# Designing a nanobody for the ATP synthase epsilon chain

Target, the ATP synthase epsilon chain from Lactobacillales: MADNSNTLTVNIVTPDGLVYDHHATMVIVRSVDGDLGIMANHEPIVTPLQIGEVHVRRIDNPGHEDLIAVNGGFMEVSDNVASIVADSAERERDIDLSRAQAARDRAEKEIQAAQSQHDSDELQRAQIALQRAINRINVKNGR

Starting nanobody, numbered sequentially along the chain: EVQLVESGGGLVQAGGSLRLSCVASGITYDLGVMAWYRQPPGNERDWVATIVRRITKYADSVKGRFTVSRDNAKNTLYLQMNSLEPEDTATYYCWDIKRDIWGQGTLVTVSS

Structure prediction before any mutation:
């Protein structure tokens, strides 16, 4: 019986609430040190996440991966629970591609403006906004 | 039946401190995924803070002034509020995100 001993719970939470909560065999995240795959019985870890894709292989839907755009945050793993606390996150099916493309275009203009004004704080903020928009576009288009 | 009960609200002068409690009634309760929200008079509920296991996140308006903590042995979630401002006046709610259960709220009034 390979029930909970091979089962990971994956939840993703933002300030707006619960984005994802499923039982899984594996979750793959983009940690600051590279891609990290978590399965049941992984030793405890807390790691910051880059802006990137989260891939989840659900127990109840083998052969399929759920894709979630996660735009910064942390992951904590212990006791067969992988919890992600993100600044924002959206499942692939919930992403509005037109809105994400508009956000990318807007961030690109803000980068140009910040560079012209030598505003390093605005430049950094605009670059992060661009990364988040591209992440959403990549999740929606490439998967 | 599980209920969340907030307490610790009251009237406090600007610059003061309060500690709110949110107690899950009856039994040992997993407070692993919880939040604090507040509703200023006549306005929508605003996010204050989220705690997910060992990770806490705060709204910018309260960061550095408010601290969330948890005592699982007492089934209690806390919100320590320091350096209170009149804009912090609101009814404060705790929220069990996974069960989608809200408490009844506790009123905090910050006078100038």
């Amino acid at each position: 019986m390979a029930d909970n001993s091979n089962t990971l719970t994956v939840n993703i939470v933002t300030p707006d609430g619960l984005v994802y909560d499923h039982h899984a065999t594996m979750v793959i995240v983009r940690s600051v040190d590279g891609d990290l795959g978590i399965m049941a019985n992984h030793e405890p870890i807390v790691t910051p996440l880059q802006i990137g894709e989260v891939h989840v292989r659900r127990i109840d839907n083998p052969g399929h991966e759920d894709l979630i755009a996660v735009n910064g945050g942390f992951m904590e793993v212990s006791d067969n629970v992988a919890s992600i606390v993100a600044d924002s996150a959206e499942r692939e099916r919930d992403i509005d591609l037109s809105r994400a493309q508009a956000a990318r275009d807007r961030a690109e203009k803000e980068i140009q403006a910040a560079q012209s004004q030598h505003d390093s704080d605005e430049l950094q903020r605009a670059q992060i906004a661009l990364q988040r928009a591209i992440n959403r576009i990549n999740v929606k288009n490439g998967r | 039946e599980v209920q969340l009960v907030e307490s610790g609200g009251g009237l406090v002068q600007a610059g003061g401190s309060l500690r709110l409690s949110c107690v899950a009634s009856g039994i040992t309760y997993d407070l692993g995924v919880m939040a604090w929200y507040r509703q200023p008079p006549g306005n929508e509920r605003d996010w204050v803070a989220t705690i997910v296991r060992r990770i806490t996140k705060y709204a910018d308006s309260v960061k550095g002034r408010f601290t969330v903590s948890r005592d699982n042995a007492k089934n209690t979630l806390y919100l320590q509020m320091n350096s209170l401002e009149p804009e912090d006046t609101a009814t404060y709610y705790c929220w069990d995100i996974k069960r989608d259960i809200w408490g009844q709220g506790t009123l905090v009034t910050v006078s100038s």

The structures and binding effects that follow may be plausible, but all are computed and none is measured.

## Round 1

Problem: V52L lengthens a hydrophobic side chain in the binder's CDR2. The starting design cannot be docked reliably, so V52 has no known partners. Where does the variant land in predicted binding relative to this working design?

Solution: Below it. The placement remains uncertain, leaving no contacts to explain why.

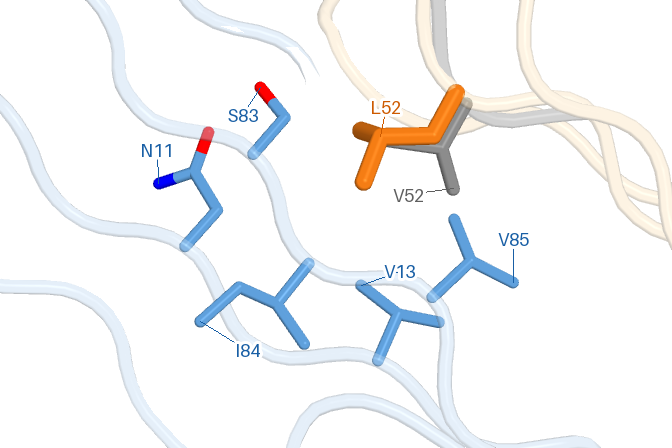
V52L near target V13 and V85, with the old side chain gray, the new one orange and target residues blue. Here and below, any dashes link polar atoms that lie close in one sampled model; the discussion ignores those that don't recur across predictions.

## Round 2

Problem: V52M puts a flexible methionine at the same position. True or false: the change is predicted to favor binding.

Solution: False; it is expected to disfavor binding. Docking is still unresolved, but both longer replacements lose, perhaps because space is limited. V52 stays.

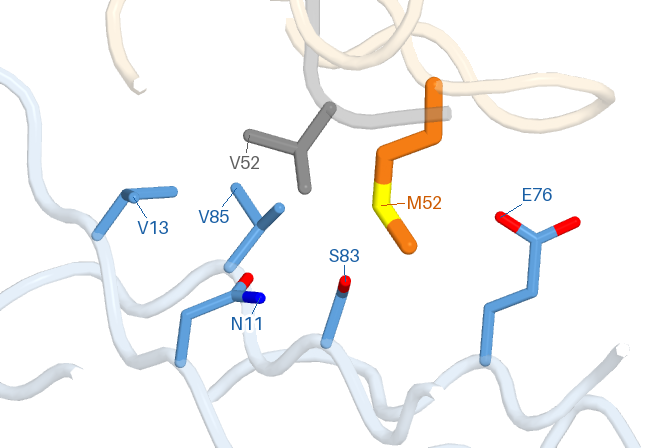
V52M near target V13, E76 and V85.

## Round 3

Problem: T50D adds a negative charge to CDR2, where T50 has no established contact. Could you tell me whether the variant loses or gains predicted affinity?

Solution: It loses affinity in the model. With neither design reliably placed, the cause is unclear.

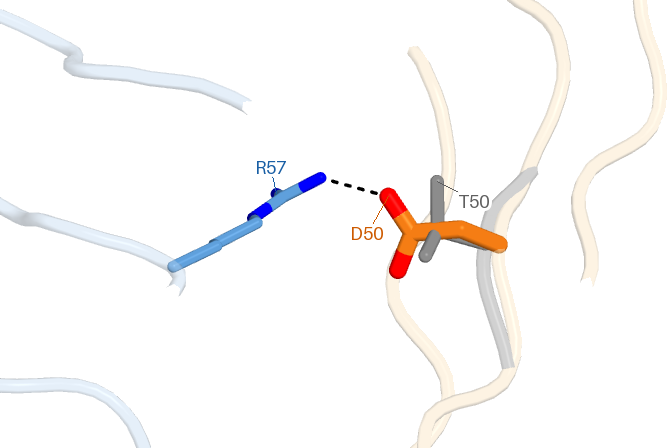
T50D near target R57, with the old binder laid onto the new pose.

## Round 4

Problem: R53F exchanges a CDR2 arginine, its partners unknown, for an aromatic ring. What's the predicted verdict?

Solution: Unfavorable, with weaker binding expected. Phenylalanine gives up arginine's charge and hydrogen-bond donors, though no dependable structure shows whether that matters.

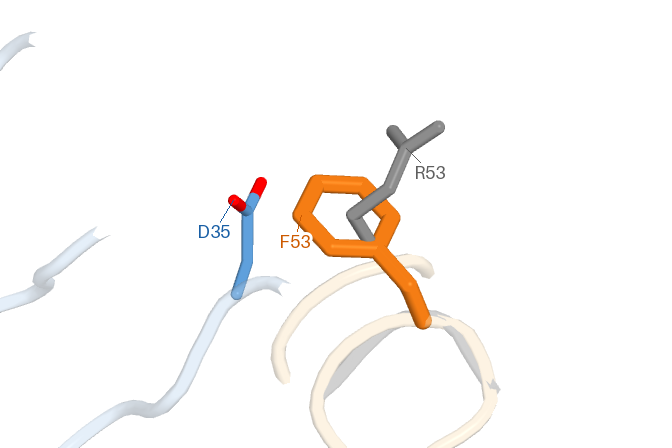
R53F near target D35, with the old binder laid onto the new pose.

## Round 5

Problem: R53K keeps that positive charge on a smaller head group. Does it improve predicted recognition of the target?

Solution: No, modelled recognition worsens, and the placement stays doubtful. Charge alone seems insufficient, so R53 remains.

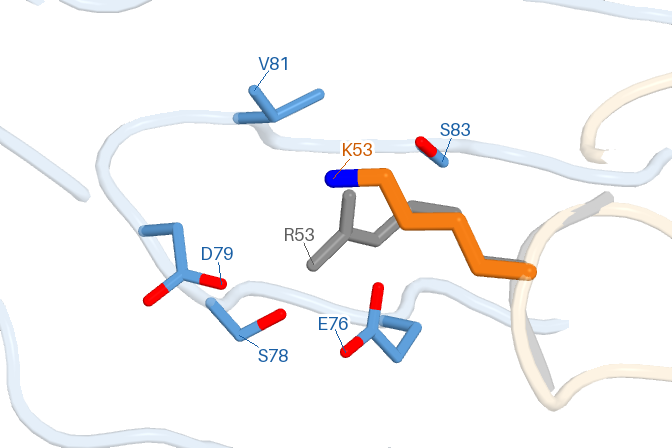
R53K near target E76, S78 and S83.

## Round 6

Problem: R54S shrinks the neighboring CDR2 arginine, also without known partners, to serine. Is the predicted effect on affinity positive, negative or null?

Solution: Positive. The binder now takes a credible position, although S54 makes no consistent contact. Removing a bulky side chain may let the loop settle against the target. R54S enters the working design.

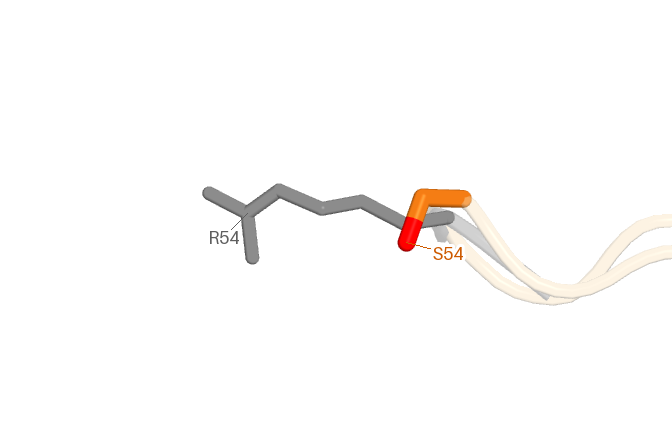
R54S, with the old binder laid onto the new pose and no target residue close enough to draw.

## Round 7

Problem: T50D returns in this new background, where the binder's T50 just grazes target V85. Where does it land relative to the working design?

Solution: Far below it in predicted binding, and the docking becomes unreliable again. Burying a carboxylate beside a hydrophobic valine is probably costly. T50 stays.

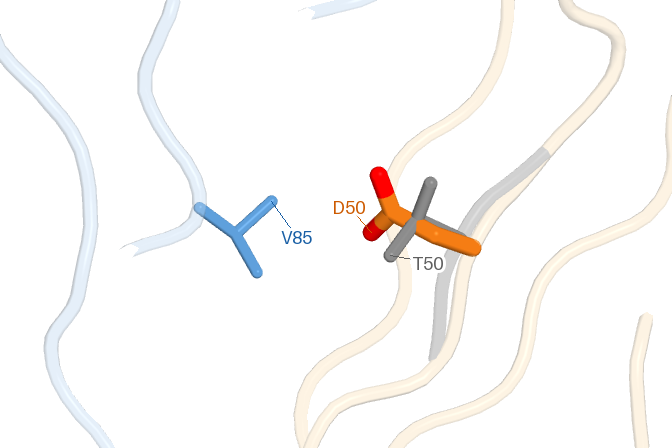
T50D near target V85, with the variant laid onto the earlier design's pose.

## Round 8

Problem: K57R alters a CDR2 lysine that rests against target F74 and forms a salt bridge with target D87. True or false: the change is predicted to favor binding.

Solution: True. The binder's R57 keeps the salt bridge but not the F74 contact. Elsewhere, binder W95 meets target D16 and binder K98 pairs with target D21, while binder R53 stops leaning on target E76. The benefit may come from this wider adjustment. K57R is carried forward.

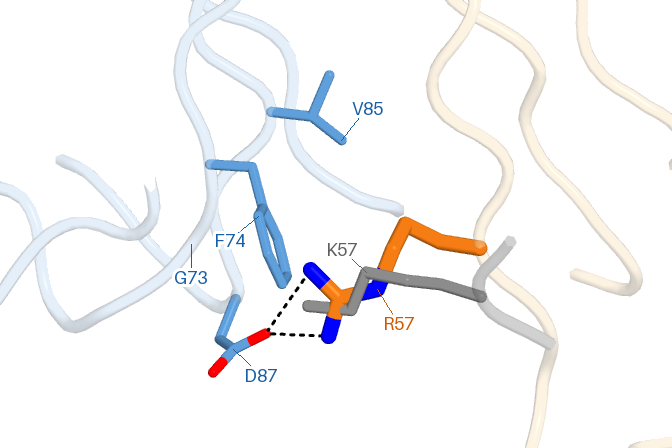
K57R near target F74, V85 and D87.

## Round 9

Problem: V33Y enlarges a CDR1 valine that only brushes target V13. What's the predicted verdict?

Solution: Favorable: modelled binding improves greatly. The binder's Y33 lies against target N11 and hydrogen-bonds to both N11 and S83. Binder R53 trades its salt bridge with target E76 for close contact with that residue and hydrogen bonds to the backbone of E76 and V81. Tyrosine apparently spans a gap that valine cannot, bringing a hydroxyl to two polar strand residues. V33Y joins the working design.

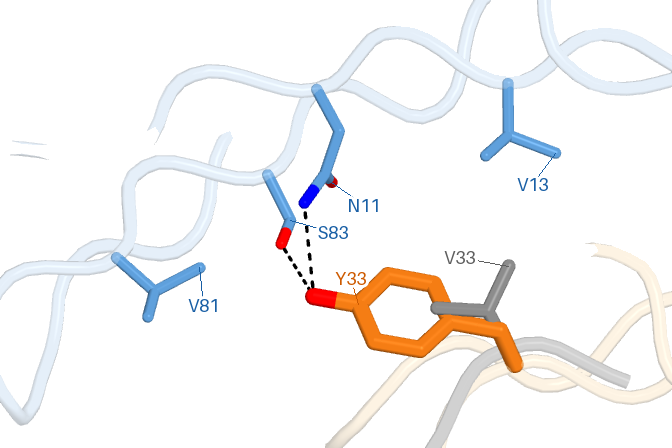
V33Y near target N11, V13 and S83.

## Round 10

Problem: R57K restores the binder's lysine. Its R57 currently touches target F74 and pairs with D87. Does the reversal improve predicted recognition?

Solution: No; modelled recognition is about the same. K57 keeps the salt bridge and rests on target V85 instead, while binder R53 regains its salt bridge with target E76. With Y33 present, either positive residue seems adequate. The working design keeps R57.

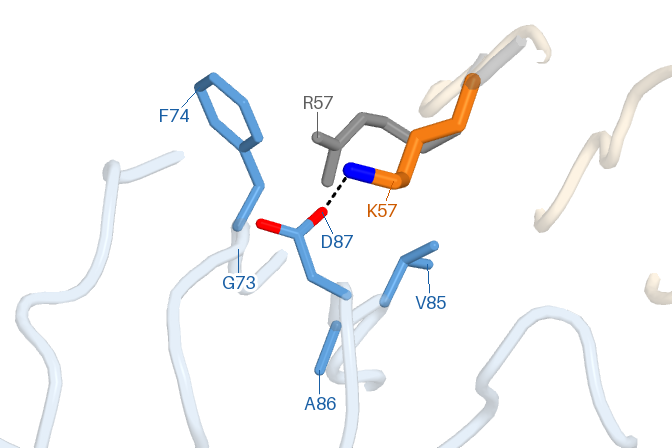
R57K near target F74, V85 and D87.

## Round 11

Problem: S54Y replaces the binder serine, which now hydrogen-bonds to target E76 through both backbone and side chain. Is the predicted effect on affinity positive, negative or null?

Solution: Strongly negative. Y54 presses against E76 without either bond. Binder R53 gains a salt bridge to target E76 but loses its snug fit there and its bonds to the E76 and V81 backbone. New contacts between binder R57 and target V85 do not compensate. The ring likely crowds the loop, so S54 stays.

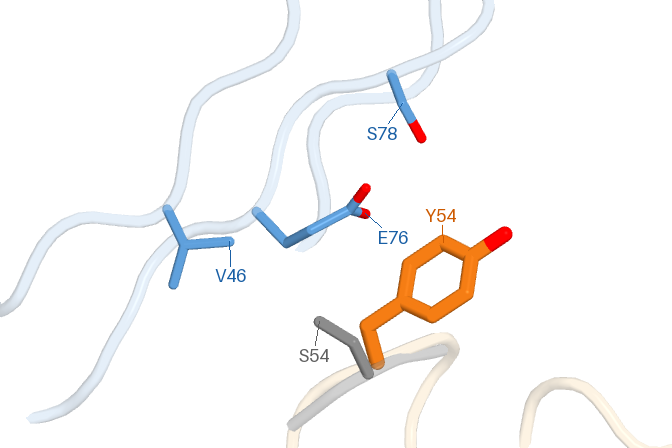
S54Y near target V46, E76 and S78.

## Round 12

Problem: T28N swaps one polar residue for another in CDR1, where T28 has no lasting contact with the target. Where does the variant land relative to the working design?

Solution: About on par in predicted binding. N28 also makes no consistent contact, which probably explains the indifference. T28 is retained.

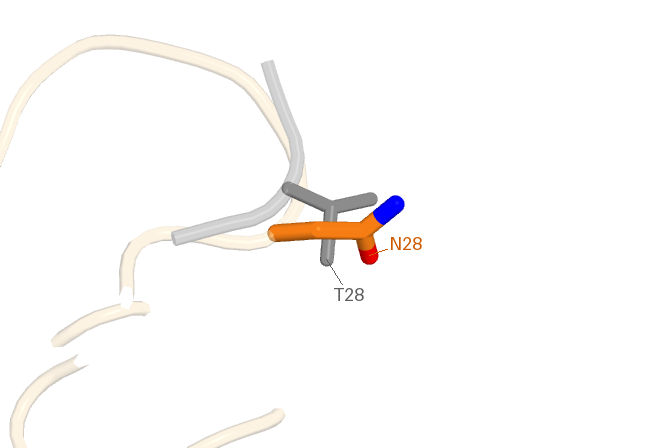
T28N, with no target residue close enough to draw.

## Round 13

Problem: R53A trims a binder arginine that lies along target E76 and V81 and hydrogen-bonds to the backbone of E76, S78 and V81 and the side chains of S78 and S83. True or false: the change is predicted to favor binding.

Solution: False; it is expected to disfavor binding severely, and the binder no longer docks convincingly. Arginine's reach and multiple donors appear to anchor this loop, consistent with the earlier losses for phenylalanine and lysine. R53 stays.

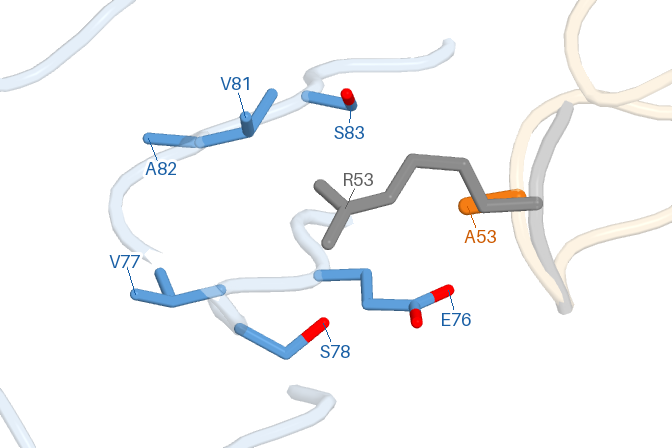
R53A near target E76, S78, V81 and S83, with the variant laid onto the earlier design's pose.

## Round 14

Problem: R57Q makes the binder residue that touches target F74 and pairs with D87 neutral, though still polar. Could you tell me whether the variant loses or gains predicted affinity?

Solution: It loses a great deal in the model. Q57 rests on target V85, and binder R53 forms a salt bridge with target E76. Both also happen with lysine at 57, so the missing D87 salt bridge is the likely cause. R57 stays.

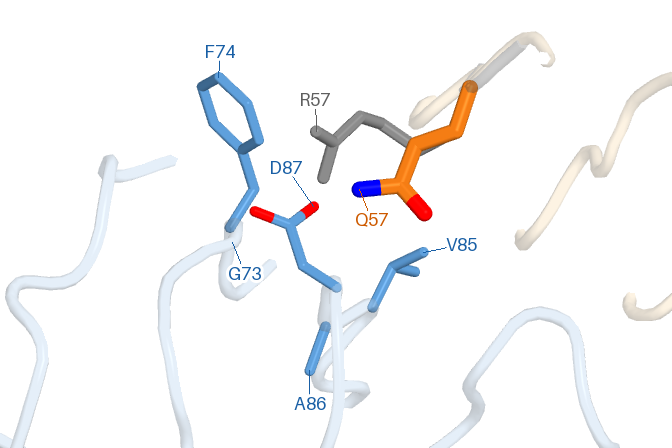
R57Q near target F74, V85 and D87.

## Round 15

Problem: S54P puts proline where the binder's serine makes its two hydrogen bonds to target E76. What's the predicted verdict?

Solution: Very unfavorable, with much weaker binding expected and no trustworthy placement. Proline lacks both the hydroxyl and the backbone NH, and its rigidity may distort the loop. S54 stays.

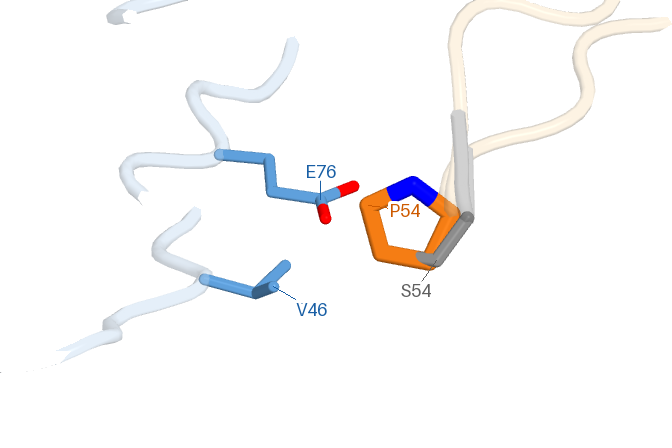
S54P near target V46 and E76, with the variant laid onto the earlier design's pose.

## What the target asks of a binder

The best design overall is V33Y+R54S+K57R: EVQLVESGGGLVQAGGSLRLSCVASGITYDLGYMAWYRQPPGNERDWVATIVRSITRYADSVKGRFTVSRDNAKNTLYLQMNSLEPEDTATYYCWDIKRDIWGQGTLVTVSS

It is predicted to bind far better than the start, with moderate confidence in the interface.

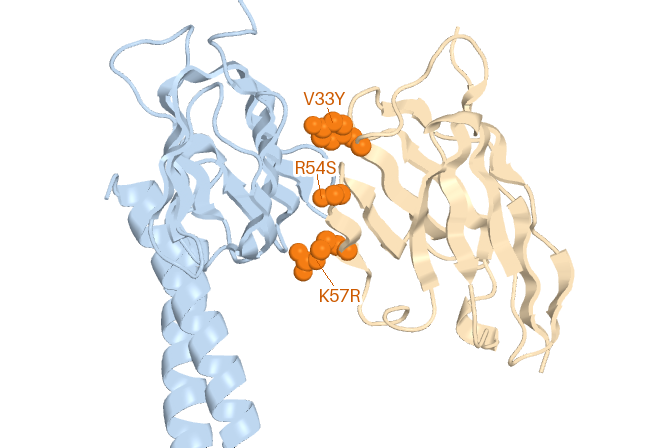
The final complex, with the target pale blue, the binder pale orange and side chains that differ from the start as orange spheres.

The predictions favor a binder that covers the hydrophobic strand residues and hydrogen-bonds around them. Binder V52 contacts target V13 and V85, and binder I55 covers target F74, M75, E76 and V85. Framework Y37 and W47 meet target P15, while in CDR3, W95 and I97 cover the target's D16 to L18 loop and K98 pairs with target D21. Of these binder positions, only 52 is tested.

The clearest predicted preferences in the binder are tyrosine at 33 for target N11 and S83, arginine at 53 for the target backbone around E76 to V81, a small serine at 54 for target E76, and a positive charge at 57 for target D87. They argue against aspartate at 50, longer side chains at 52, replacing R53, bulk or proline at 54, and neutralizing 57.